# Shaping a nanobody against a dienelactone hydrolase domain

The target is a dienelactone hydrolase domain-containing protein, and the sequence used here may be just one of its domains.

Target sequence: MTELVLFHHVLGLTDGVRHLADRLRAGGHTVHTPDLYGGRTFATIPDGAAFAEGADGPDLQALADEAVAALPSGVVYAGISSGVMQAQRLAQTRTGAAGAVFLESCLPITGDWAIGPWPDGVPVQVHGMDEDEFFAKEGDLDAARELVATASDGELFVYPGDAHLFEDDTLPSYDAAATALLTERVLAFLDRLS

The binder is a nanobody, a single antibody domain whose main recognition loops are CDR1, CDR2 and CDR3.

Starting sequence: QVQLQESGGGLVQAGGSLRLSCAASGRISLSFKMGWFRQAPGKEREFVAAIIDPGVYTNYADSVKGRFTISRDNAKNTVYLQMNSLKPEDTAVYYCAAAEYLFRRRYRAYWGQGTQVTVSS

The site spans target helices and loops, with acidic residues such as E53 and D140, nonpolar ones such as M85, W113 and I115, and the basic R89. Numbering is sequential along each chain, with no antibody scheme applied.

All structures and effects on binding described here come from a prediction model, and none from laboratory measurement. At each step a script mutates the baseline, meaning the best design so far. The starting design has no reliably modelled position on the target.

## CDR3 and its neighboring loops

Step 1. What happens with Y101L and L102K in the binder's CDR3?

Prediction: Essentially no change, so the baseline stays. An aromatic ring becomes aliphatic and its neighbor gains a positive charge, but neither design docks convincingly enough for contacts to be read.

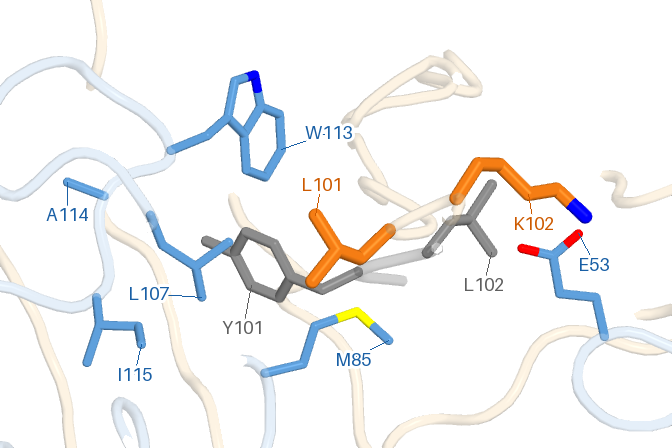
Binder mutations Y101L and L102K with target E53, M85, L107 and W113, with old side chains in gray, new ones in orange and target residues in blue. Each close-up shows one of several predicted models, with close polar atoms joined by dashes; the text counts only contacts that most of the models share.

Step 2. How does the binder fare with S31I in CDR1 plus A99L and R105G in CDR3?

Prediction: A loss, and the mutations are dropped. They add greasy bulk and remove a positive charge. With the docking still uncertain, no contact explains the result.

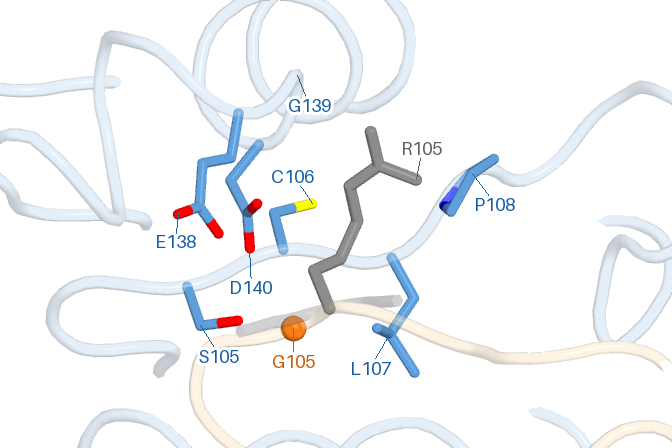
Binder mutation R105G with target L107, P108, E138 and D140.

Step 3. What comes of Y57G in CDR2 with Y101D and R104S in CDR3?

Prediction: The set brings a loss and is discarded. The binder gives up aromatic surface and becomes more negative, which might suit a partly acidic site poorly, though there is no dependable structure to support that inference.

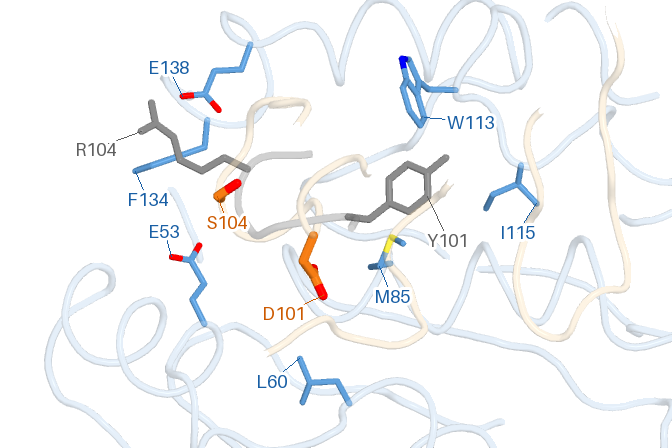
Binder mutations Y101D and R104S with target E53, M85, W113 and E138.

Step 4. What if the binder takes S31T, Y101T and R108D?

Prediction: A loss, leaving the baseline in place. CDR3 loses a ring and has a charge reversed, while CDR1 gains a methyl group. The binder's placement remains unresolved, and so does the cause.

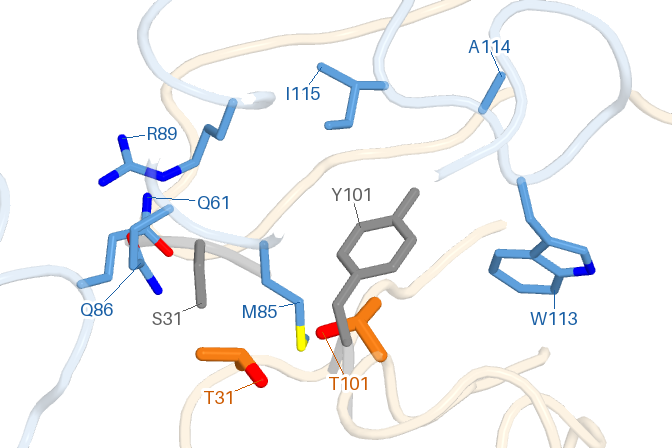
Binder mutations Y101T and S31T with target Q61, M85, R89 and W113.

Step 5. What is the effect of F103L and Y107N in CDR3?

Prediction: This pair registers a loss and is set aside. Both replace aromatic side chains with smaller ones, but there are no trustworthy contacts to compare.

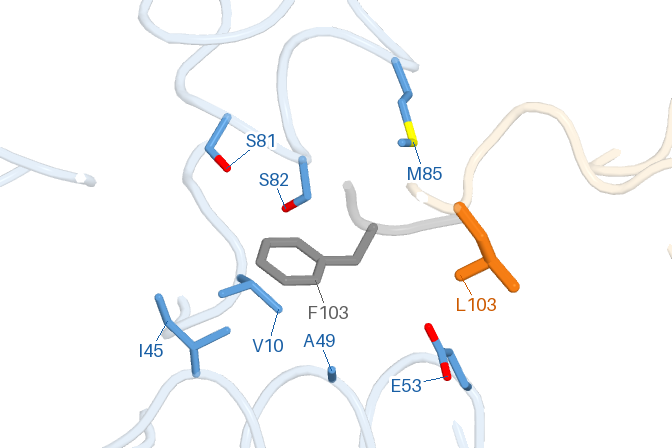
Binder mutation F103L with target V10, I45, E53 and S82.

Step 6. How do F103G, R104T and R105G affect the binder?

Prediction: The result is a loss, and the starting design remains the baseline. Glycines strip away side chains and probably loosen CDR3, although the uncertain docking leaves that a guess.

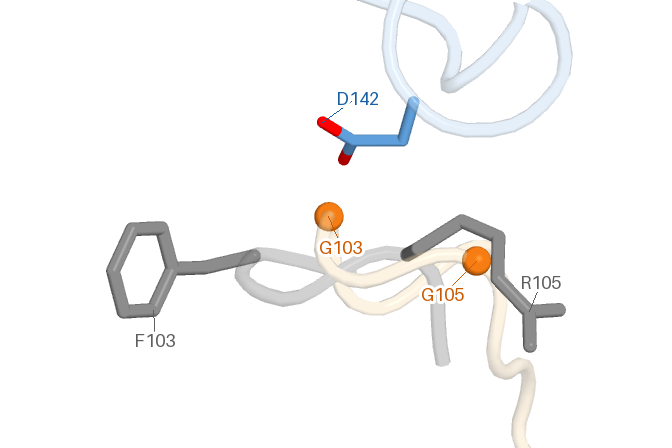
Binder mutations R105G and F103G with target D142, with the old binder laid onto the new pose.

## The surface around target W113

Step 7. What follows from K33Q in CDR1 together with R104T in CDR3?

Prediction: A gain, and both mutations enter the baseline. The binder now settles into a defined position, with Q33 against target W113 and T104 grazing target A49, E53 and E138. Neutral glutamine may sit beside the tryptophan ring more comfortably than lysine, whose charge is costly to bury. R104T also appears in the loss at step 6, but with different partners, so the credit here cannot be divided.

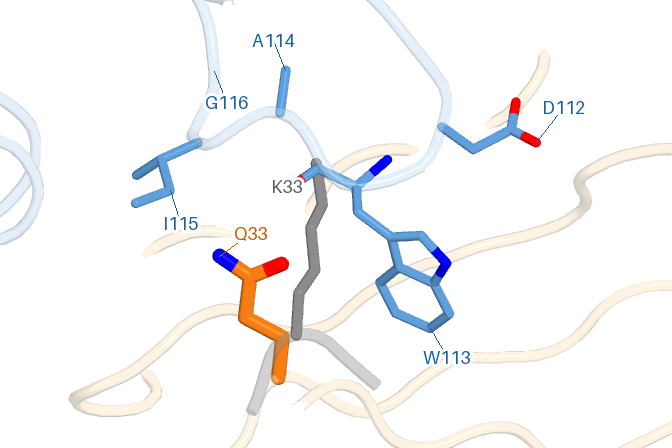
Binder mutation K33Q with target D112, W113, A114 and I115.

## The CDR1 and CDR2 edges

Step 8. What do R27P in CDR1, Y57W in CDR2 and A98G in CDR3 do?

Prediction: They produce a loss and are not kept. In the baseline, binder R27 rests on target A55, Y57 lies against target T93, and A98 brushes target W113. After mutation the docking becomes uncertain again. Proline's rigidity, tryptophan's bulk or glycine's flexibility could each be responsible.

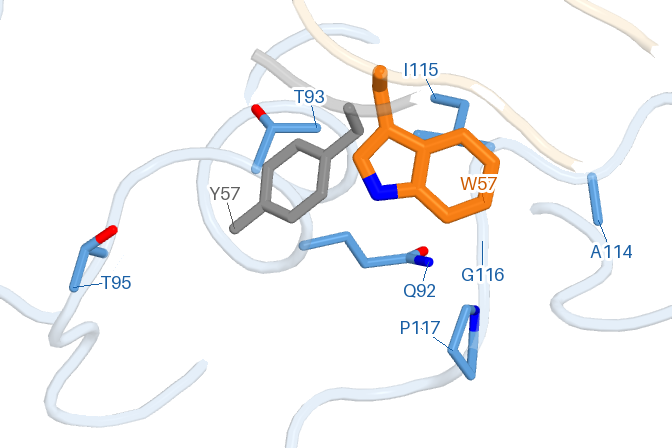
Binder mutation Y57W with target Q92, T93, I115 and G116.

Step 9. Where do Y57E and R108S leave the binder?

Prediction: With a loss, so the baseline holds. The binder gives up the ring beside target T93 and an arginine that skims target E53, and its defined position disappears. Glycine, tryptophan and glutamate at binder position 57 have all accompanied losses. This suggests that tyrosine fits well, though it is never changed alone.

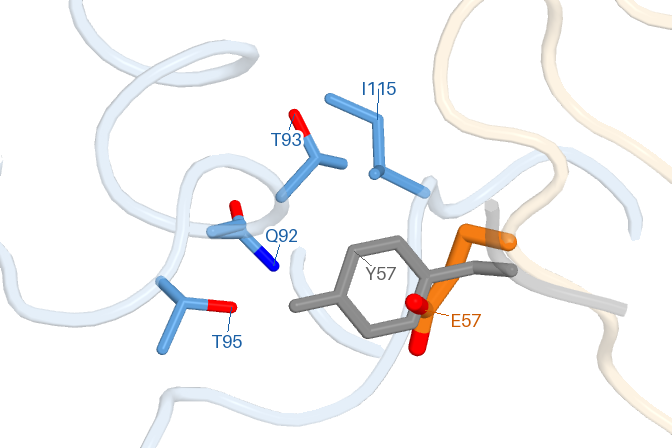
Binder mutation Y57E with target Q92, T93, T95 and I115.

Step 10. How does CDR1 respond to S29Q and S31H?

Prediction: The design holds about level, and the baseline is unchanged. Binder S29 hydrogen-bonds to target D59, whereas Q29 merely leans on it. H31 meets target Q61 much as S31 does. Elsewhere, binder R106 forms a salt bridge with target D140, while binder D53 loses one with target R89. These exchanges may roughly cancel.

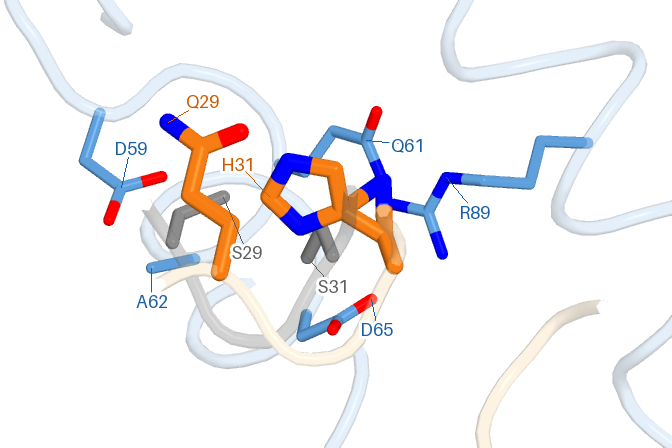
Binder mutations S31H and S29Q with target D59, Q61, D65 and R89.

## The patch around target M85, L107 and I115

Step 11. What results from S31I in CDR1, P54A in CDR2 and Y107F in CDR3?

Prediction: A gain, with all the mutations carried forward. Binder F107 keeps the tyrosine's contact with target W113, I31 touches target Q61 more lightly than serine does, and position 54 has no lasting contact either way. The clearest difference is at unmutated binder F32, which now nestles against target M85, R89 and I115. A shift in loop seating may bury more nonpolar surface, but no single mutation can be credited.

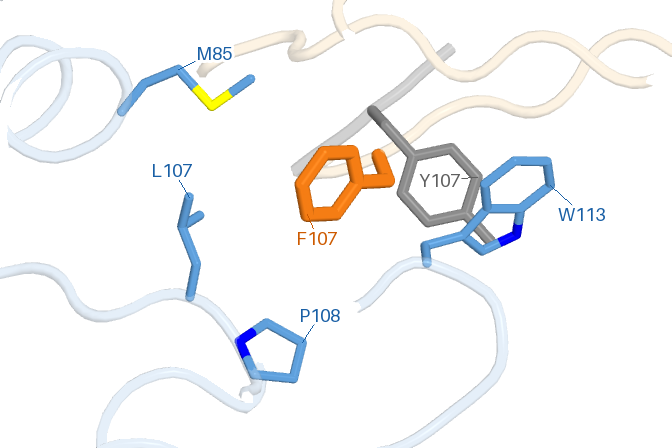
Binder mutation Y107F with target M85, L107, P108 and W113.

Step 12. What happens with F32W in CDR1 and L102T in CDR3?

Prediction: The pair delivers a gain and joins the baseline. Binder W32 retains the contacts with target M85, R89 and I115, and its larger ring also reaches target L107. T102 stays against target E53, where a small polar side chain plausibly fits better than leucine. Binder T104 now presses on E53 too, binder F107 reaches target P108, and a close approach of like charges between binder D53 and target D65 disappears.

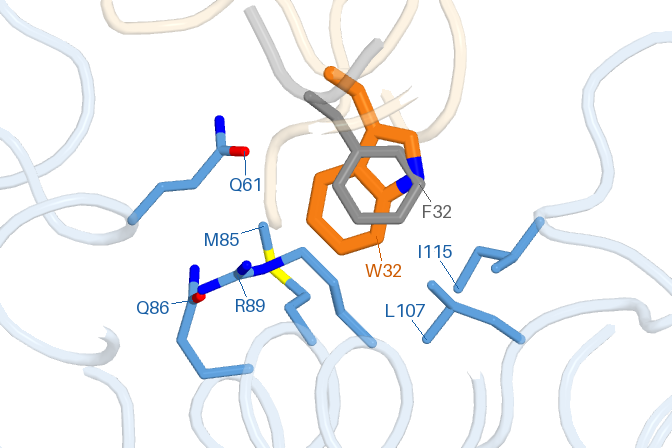
Binder mutation F32W with target M85, R89, L107 and I115.

## CDR3 at target E53 and W113

Step 13. What is the outcome of F103G and R105G?

Prediction: A large loss, and neither is kept. Binder F103 fits among target I45, S82 and F134, with its backbone hydrogen-bonded to target E53. G103 only grazes target V10 and S82, and G105 loses the arginine's light contact with E53.

The disruption spreads. Backbone hydrogen bonds from binder I31 to target Q61 and from binder T104 to E53 vanish, binder Y57 leaves target G116, and binder D53 again approaches target D65. Removing the ring is the likeliest cause, given its contacts, although added loop flexibility and the lost arginine may contribute.

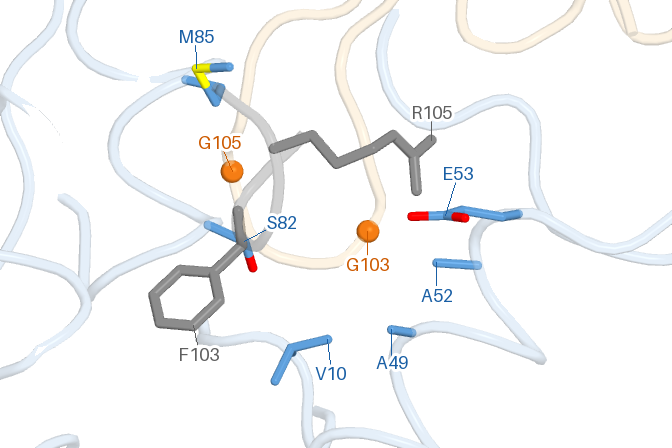
Binder mutations F103G and R105G with target V10, E53, S82 and M85, with the old binder laid onto the new pose.

Step 14. How do A99L and T102L play out in CDR3?

Prediction: They bring a loss, so A99 and T102 stay. Binder L99 still meets target W113, but the restored L102 hardly reaches target E53. Binder Y101 loses target L107, F103 loses target F134, and T104 loses its backbone hydrogen bond to E53. New contacts from binder R27 to target G54 and G57, and from binder F47 to target D112, apparently do not compensate. The extra bulk may push CDR3 out of place.

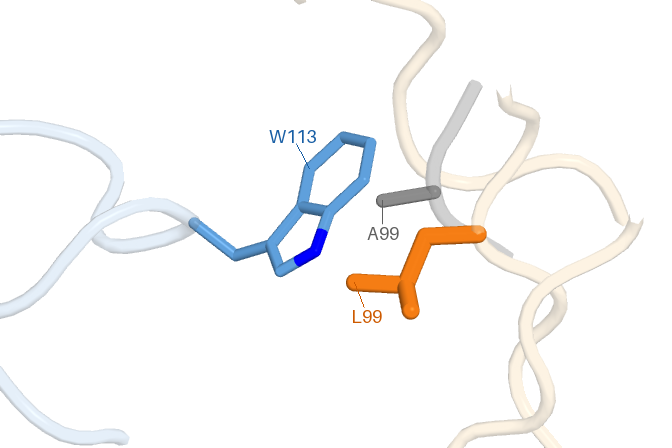
Binder mutation A99L with target W113.

## The rim around target R89, W113 and I115

Step 15. What do I52L in CDR2 and A109E in CDR3 change?

Prediction: A gain, and both are adopted. Binder L52 keeps the contact with target I115 and extends to target R89. E109 lies against target W113, as alanine does, and adds a hydrogen bond, plausibly to the ring's NH. Binder W32 now hydrogen-bonds to the W113 backbone, A50 joins the packing around that residue, and framework F47 meets target D112. Binder Y57 leaves target T93, so that contact seems dispensable. A snugger enclosure of W113 may explain the gain.

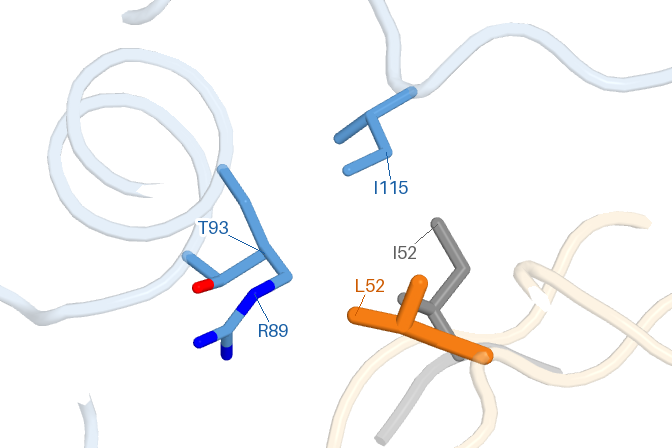
Binder mutation I52L with target R89, T93 and I115.

## The whole interface

The design from step 15 is the best overall, a large predicted gain over the start with a confidently modelled interface. It carries S31I, F32W, K33Q, I52L, P54A, L102T, R104T, Y107F and A109E.

Final sequence: QVQLQESGGGLVQAGGSLRLSCAASGRISLIWQMGWFRQAPGKEREFVAAILDAGVYTNYADSVKGRFTISRDNAKNTVYLQMNSLKPEDTAVYYCAAAEYTFTRRFREYWGQGTQVTVSS

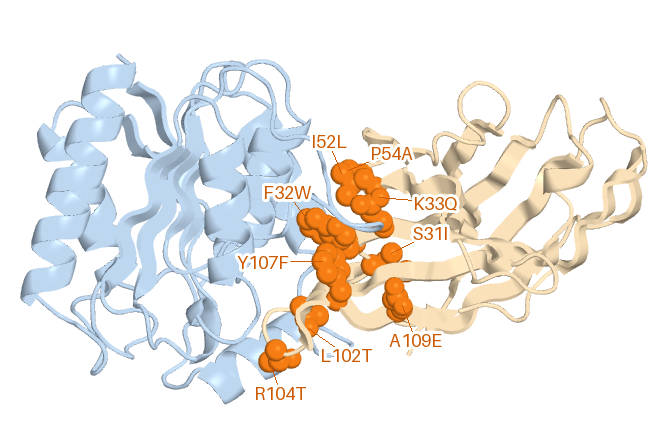
The final complex, with the target in pale blue, the binder in pale orange and side chains that differ from the start as orange spheres.

## What this target wants from a binder

The predictions favor enclosing target W113 with small binder residues at 50, 97 and 99, aromatic F37 and F107, and hydrogen-bonding partners Q33 and E109. Beside it, target M85, R89, L107 and I115 suit broad nonpolar side chains, supplied by binder W32, L52, Y57 and Y101.

They also favor an aromatic anchor at binder 103, among target V10, I45, S82, F134 and H164. The acidic residues nearby suit polar and positive partners: binder T102 and T104 meet target E53, R105 forms a salt bridge with it, and R106 pairs with target D140. At the edge, binder R27 hydrogen-bonds to the backbone of target A52 and G54.

The predictions disfavor glycines at binder 103 and 105, leucines at 99 and 102, and the tested replacements of Y57. Crowding binder D53 against target D65 also looks unhelpful. Because every step combines mutations, these preferences are firmer for the combinations than for any single residue.